The target is the bacterial divalent-cation tolerance protein CutA: MSTDYGVAVTTFSDPETGRRIAEGLLEKRLAACVQTMPIHSAYRWKGAVQREAETMMWIKTRTALYPEVETFIRSMHPYETPEIVWLPIAAGSPDYLKWIGDETKPD

The starting binder is a nanobody, numbered sequentially along its chain: EVQLVESGGGLVQPGGSLRLSCAASGRSVSGFDMAWFRQAPGQEREFVAGIKGSTGITLYADSVRGRFTNSRDNSKNTLYLQMNSLRAEDTAVYYCAAVEAGPRVDIIDEKYFDYWGQGTLVTVSS

Predicted complex (target, then binder):
């Protein structure tokens, strides 16, 4: 069983991509919080393993808003098939979860 | 194998318009990621506009957003760049680029593109 809240995750290499996504999500109140962290990615591409530095973005929002978040990210993201996944929050402190709801737009 | 040939470049006054064409041959590019890049003298090549193969979503560099329109006609195997409200800063050789769509392709990064045209010169001058 999970809450009505979760984390959308995307990754990118271009810092301007991250800035535009974060600013748009916050301005539209599609997210309460956007956090980034540097990551090292390894993945298969054209028959070989590729390696690169990227940034992972965690987007705290309501489950009901995830489809709009995904659509917005797709419109801004330069990867052909960007990673955009949803990680439901199974449990969290009530005050924190309430804050996510308070800072995001109604359905 | 894909060959790309750009056309439509030329001399135009500031505020004018041009339409560039990128004709693809060898095979259909209907599912390919495609983009326009440009290179001004003494500068690195930069992204201008791109179109994702799987979704048709288009992206634009901030410097051209609102002025340029990227589109594709799959029946003609051709990518177009409509350039309006041209400025002196738009003077460059414009290149068309393509690659088979794949999940990790980054359409703003030239290193992901396998096929390139030889370029068409656009000069914006009075």
């Amino acid at each position: 069983m999970s809450t009505d809240y979760g984390v959308a995750v995307t990754t990118f290499s271009d810092p301007e991509t991250g800035r535009r996504i974060a600013e748009g999500l916050l301005e539209k109140r599609l997210a309460a919080c956007v956090q980034t962290m540097p990551i090292h990615s390894a993945y298969r591409w054209k028959g070989a393993v590729q390696r690169e530095a990227e940034t992972m973005m965690w987007i705290k929002t309501r489950t009901a808003l995830y489809p709009e978040v995904e659509t917005f990210i797709r419109s801004m993201h330069p990867y052909e098939t960007p990673e955009i996944v949803w990680l439901p929050i199974a449990a969290g402190s009530p005050d924190y979860l309430k804050w996510i709801g308070d800072e995001t737009k109604p359905d | 194998e894909v060959q790309l040939v750009e056309s439509g470049g030329g001399l135009v006054q500031p505020g004018g318009s041009l339409r560039l064409s990128c004709a693809a041959s060898g095979r259909s590019v209907s599912g390919f990621d495609m983009a326009w890049f440009r290179q001004a003298p003494g500068q690195e090549r930069e992204f201008v506009a791109g179109i994702k193969g799987s979704t048709g979503i288009t992206l634009y560099a901030d410097s051209v957003r609102g002025r340029f329109t990227n589109s594709r006609d799959n029946s003609k195997n051709t990518l177009y760049l409509q350039m309006n409200s041209l400025r002196a800063e738009d003077t460059a050789v414009y290149y068309c680029a393509a690659v088979e769509a794949g999940p990790r392709v980054d359409i703003i990064d030239e290193k992901y593109f396998d096929y390139w045209g030889q370029g068409t010169l656009v000069t914006v001058s009075s």

The site comprises the target's loop from H77 to P82, the helix just before it, the strand residues Y43, W45, E52 and E54, and nearby S13, D14, R20 and K46. Each mutant is made from the working design, the best binder so far, and compared with it. All structures and effects come from prediction, and none is measured.

## Mutant 1: positions 99 and 114

By the model's reckoning, V99→Y with D114→N gives a far weaker binder. Both lie in CDR3, where V99 has no steady contact and D114 forms a salt bridge with target K46. The mutant has no reliable pose; lost charge or added bulk could be responsible.

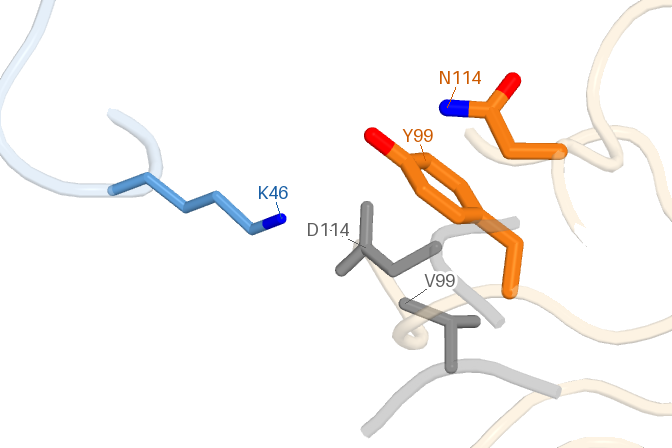
V99→Y and D114→N near K46, with old side chains gray, new ones orange and target residues blue. Dashes in these pictures mark polar contacts in a single prediction; some don't hold up in repeat predictions, and the text doesn't count them.

## Mutant 2: positions 106 and 114

The mutant carrying D106→F and D114→R is predicted to bind far more weakly, and cannot be placed with confidence. In CDR3, D106 rests against target P78 and Y79, where a ring may not fit. Arginine at 114 would also repel target K46.

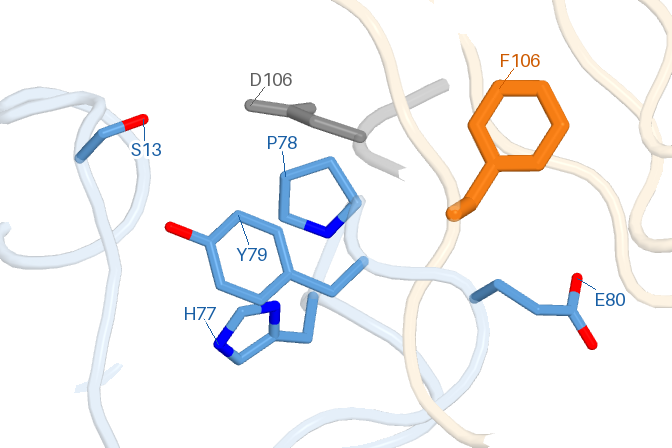
D106→F, laid onto the earlier pose, near target S13, P78 and Y79.

## Mutant 3: positions 100 and 114

After E100→A and D114→S, the binder is expected to hold the target more loosely. Its pose is uncertain. E100, in CDR3, makes no lasting contact, so the lost bridge to target K46 is the likelier, though unproven, cause.

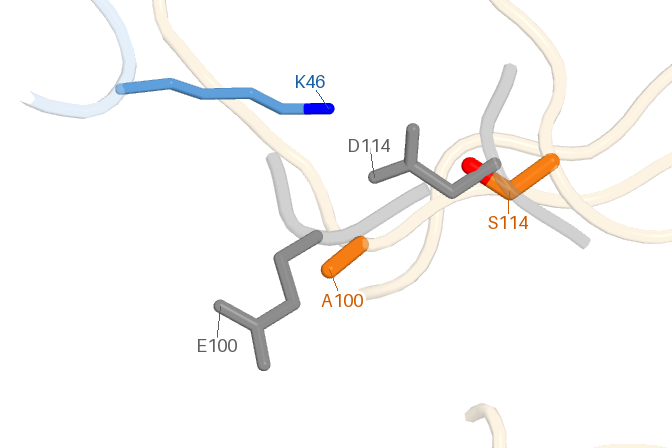
D114→S and E100→A, shown with target K46.

## Mutant 4: position 108

The model rates I108→L a weaker binder and finds no dependable pose. This CDR3 isoleucine lies against target D14 and P78. Leucine is equally large but branches farther from the backbone, which suggests that shape matters here.

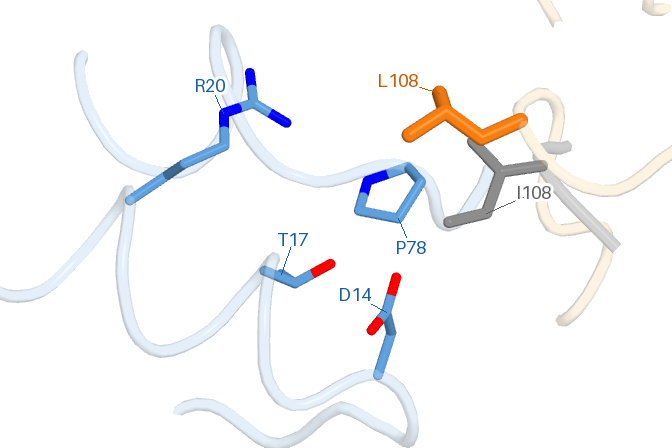
I108→L near target D14, T17, R20 and P78.

## Mutant 5: positions 33 and 107

The mutant with D33→S and I107→F is a stronger binder in the prediction. In CDR1, D33 puts a negative charge beside target E80, whereas serine offers it a hydrogen bond. In CDR3, F107 keeps the backbone hydrogen bond to target P78 and extends its packing to E80. Binder Y112 also gains contact with target W45. Relieved repulsion and better packing may both contribute, and the pair enters the working design.

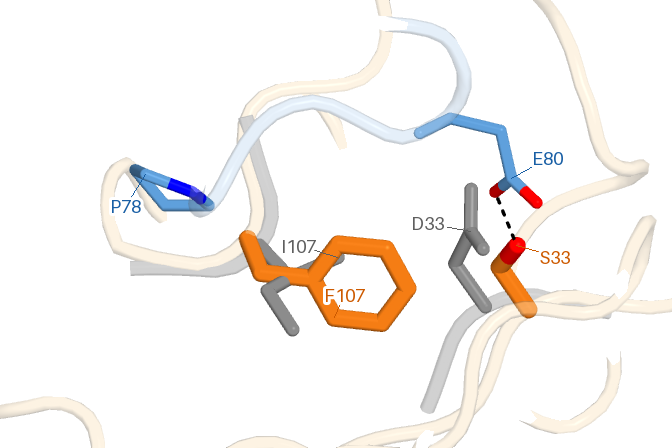
I107→F and D33→S beside target P78 and E80.

## Mutant 6: positions 103 and 106

After P103→T and D106→N in CDR3, the modelled grip is about as tight as before. Threonine retains proline's packing and backbone hydrogen bond with target T81. Asparagine, like the aspartate in the working design, hydrogen-bonds to target S13 and lies against Y79. Framework D62 gains a salt bridge to target R19 without net benefit, and neither mutation is kept.

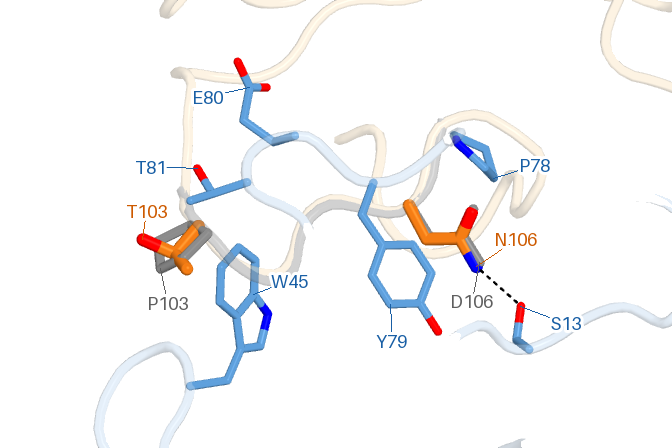
D106→N and P103→T near target S13, Y79 and T81.

## Mutant 7: positions 52 and 103

By the model's estimate, K52→R with P103→S weakens binding. K52, in CDR2, donates hydrogen bonds to the target backbone at H77 and Y79 and lies along E80. Arginine does the same and also reaches the backbone of target R74, while S103 preserves the contacts with target T81. The contacts do not explain the loss.

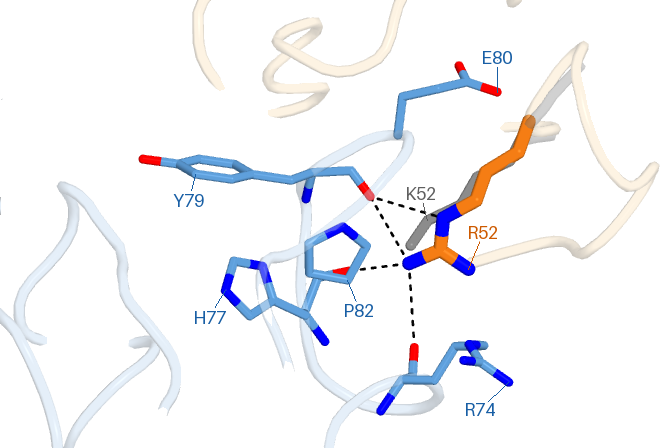
K52→R near target R74, H77, Y79 and E80.

## Mutant 8: positions 33 and 107

The mutant combining S33→T and F107→W is computed to be a far weaker binder, with no credible pose. S33 and F107 both touch target E80, and enlarging them together may overcrowd that space.

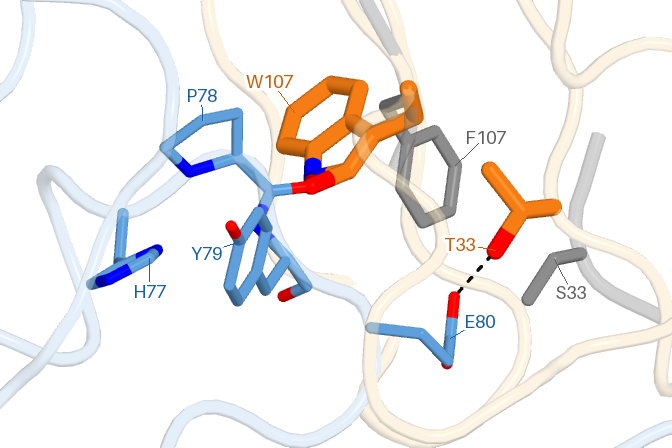
F107→W and S33→T near target P78 and E80.

## Mutant 9: position 99

After V99→A, the binder is predicted to hold on more loosely. Valine only grazes target K46, and alanine makes no steady contact. So small a difference suggests an indirect role, perhaps supporting the base of CDR3.

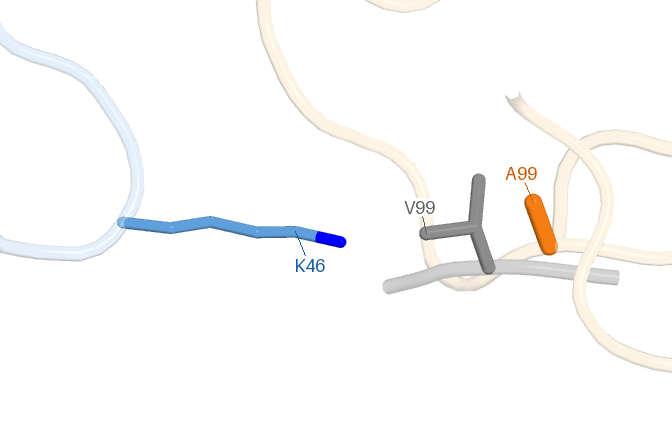
V99→A beside target K46.

## Mutant 10: positions 104 and 114

In the model, R104→I with D114→H binds far more weakly and has no trustworthy pose. R104, in CDR3, lies against target Y43 and W45 and forms salt bridges with E52 and E54. Isoleucine cannot supply that charge, nor can histidine replace the acid facing target K46. Either loss could matter.

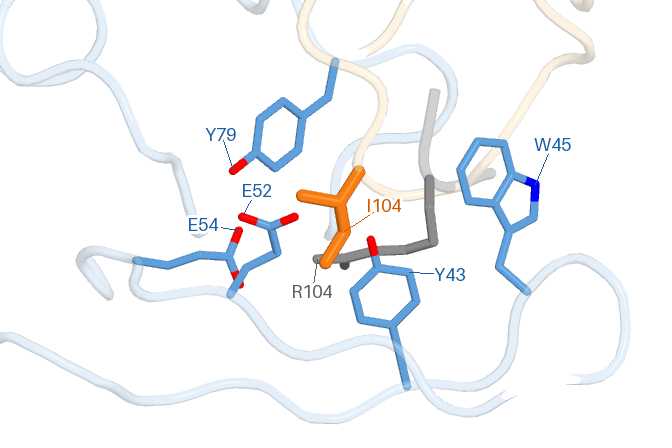
R104→I near target Y43, W45, E52 and E54.

## Mutant 11: position 107

The F107→V mutant is expected to be a weaker binder. Valine keeps the backbone hydrogen bond and packs against target P78, as binder D106 now does, but no longer covers target E80. The phenyl ring's reach therefore seems useful in itself.

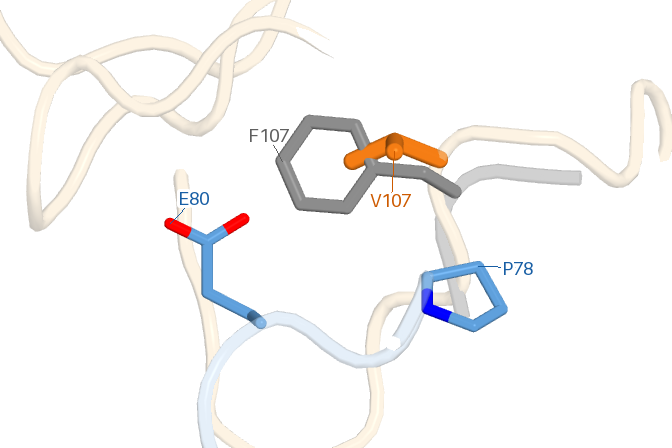
F107→V beside target P78 and E80.

## Mutant 12: positions 102 and 106

After G102→E and D106→N, the binder holds the target more tightly in the model. In CDR3, glycine merely brushes target W45 and E80, while glutamate lays a side chain against W45. N106 keeps the contacts with target S13 and Y79, and the bridge from binder D62 to target R19 reappears. Mutant 6 shares those last features without improving, which points to E102, although it is never tested alone. Both mutations join the working design.

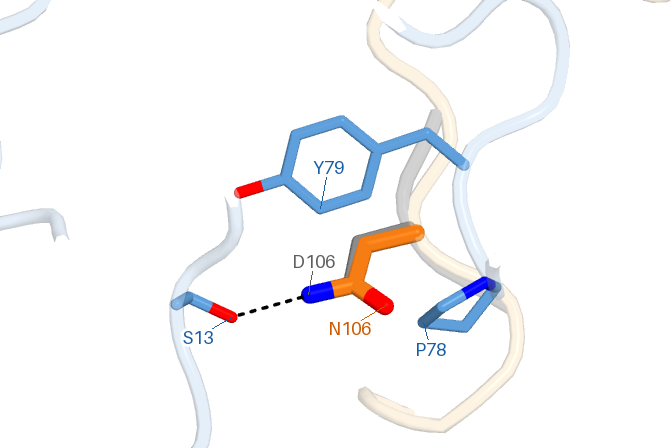
D106→N near target S13, P78 and Y79.

## Mutant 13: positions 105 and 112

The model judges V105→M with Y112→R, both in CDR3, a weaker binder. M105 keeps the backbone hydrogen bond to target E80 and adds packing against W45. R112, like tyrosine, hydrogen-bonds to target Y43 and touches W45, and it adds a salt bridge to E52. However, binder L59 loses its packing with target M76, and binder F107 with target P78. The longer side chains may shift the binder's seating.

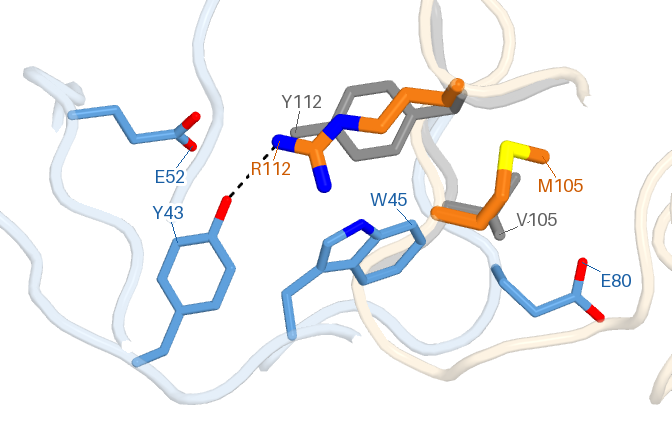
Y112→R and V105→M near target Y43, W45, E52 and E80.

## Mutant 14: positions 52 and 112

The mutant bearing K52→Y and Y112→M is predicted to be far weaker, and its placement is unresolved. Tyrosine is unlikely to reproduce lysine's bonds to the target backbone at H77 and Y79, and methionine removes the ring beside target W45. Their effects cannot be separated.

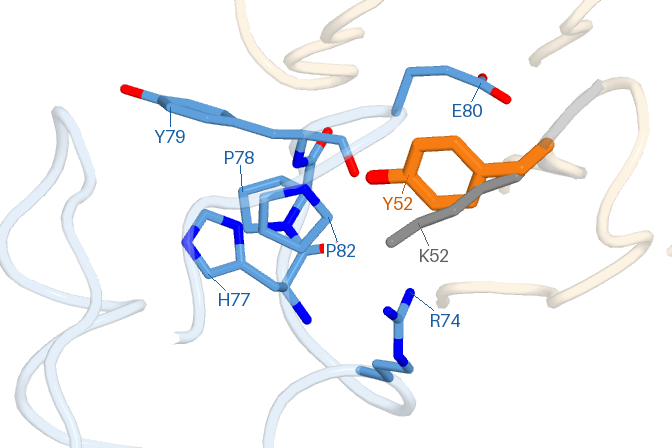
K52→Y, laid onto the earlier pose, near target H77, Y79 and E80.

## Mutant 15: positions 54 and 104

After S54→G and R104→L, the computed hold is far looser. In CDR2, glycine keeps the backbone hydrogen bond to target E80 but lacks serine's side-chain bond. Leucine still packs against target Y43 and W45 but forfeits the salt bridges to E52 and E54. Packing alone apparently cannot replace these polar contacts.

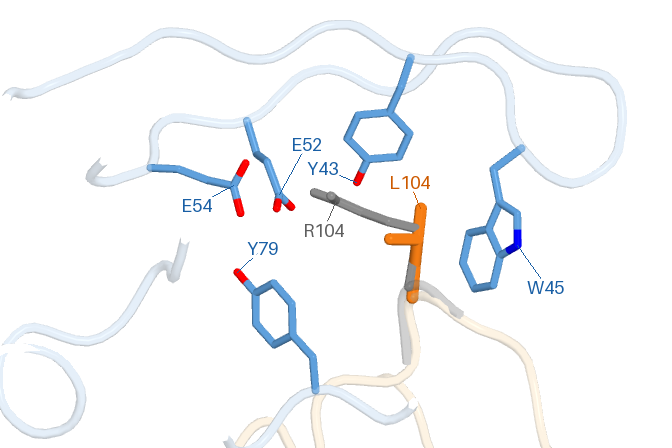
R104→L near target Y43, W45, E52 and E54.

## Mutant 16: position 112

By the model's reckoning, Y112→H makes a stronger binder. Histidine gives up the hydrogen bond to target Y43 but stays against W45. Meanwhile binder E102 gains a hydrogen bond to target W45, and binder S54 packs against target E80. The compact ring may let its neighbours settle better, and H112 enters the working design.

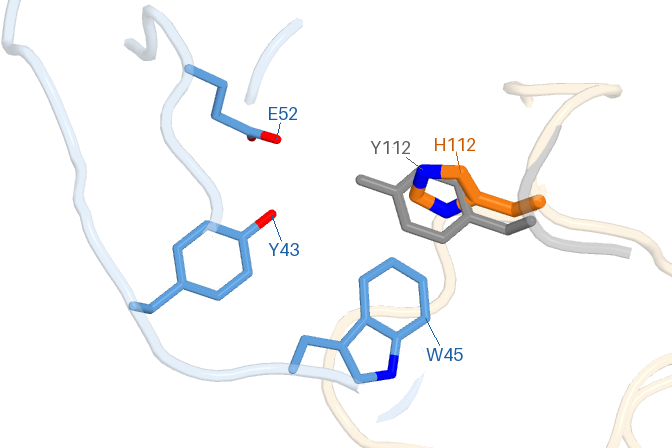
Y112→H near target Y43, W45 and E52.

## Mutant 17: positions 57 and 105

The mutant with I57→V and V105→A is modelled as a weaker binder. In CDR2, I57 packs against target R74, which valine scarcely reaches. A105 retains the backbone hydrogen bond to target E80, but binder S54 loses its packing there. Trimming both side chains probably loosens the fit.

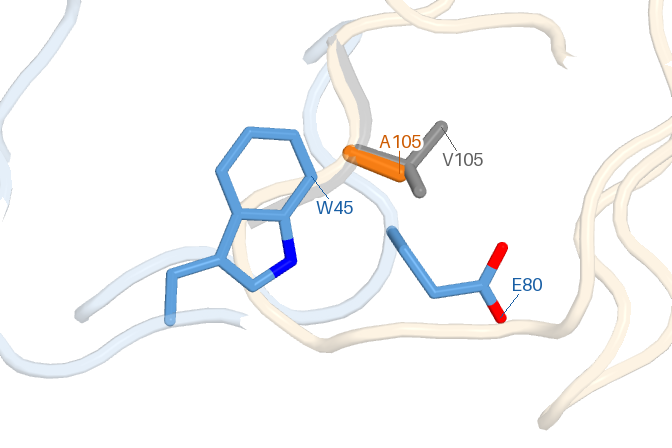
V105→A near target W45 and E80.

## The final design

Mutant 16 is the best overall, with a confidently modelled interface and far stronger predicted binding than the start. It carries D33→S, G102→E, D106→N, I107→F and Y112→H: EVQLVESGGGLVQPGGSLRLSCAASGRSVSGFSMAWFRQAPGQEREFVAGIKGSTGITLYADSVRGRFTNSRDNSKNTLYLQMNSLRAEDTAVYYCAAVEAEPRVNFIDEKHFDYWGQGTLVTVSS

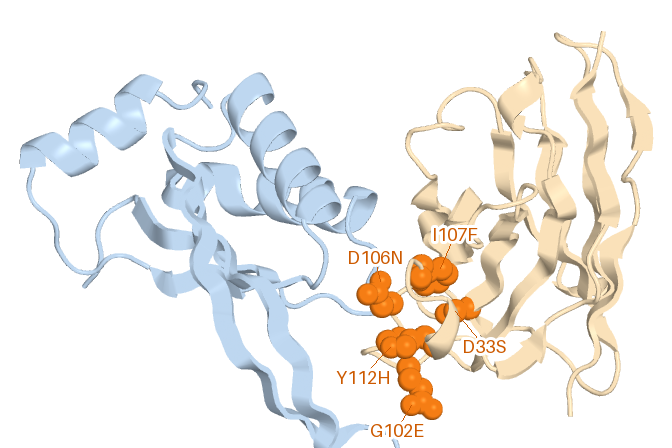
The final complex, with the target pale blue, the binder pale orange and side chains that differ from the start as orange spheres.

The predictions favor a binder that surrounds target E80 with small hydroxyl side chains at 33 and 54, lysine at 52 and phenylalanine at 107. Backbone hydrogen bonds from binder positions 103, 105 and 107 secure the same loop, while isoleucines at 57 and 108 pack against target R74 and P78. On the strand side, they favor arginine at 104 for target E52 and E54, aspartate at 114 for target K46, and glutamate at 102 with histidine at 112 around target W45. Binder position 106 accepts aspartate or asparagine.

The changes to avoid, mostly inferred from paired mutations, are removing the charges at binder positions 104 and 114, placing an acid beside target E80, and enlarging 33, 52 or 107 beyond these choices. Even shrinking binder V99 or reshaping I108 lowers predicted binding, and an added salt bridge or hydrogen bond does not guarantee a gain.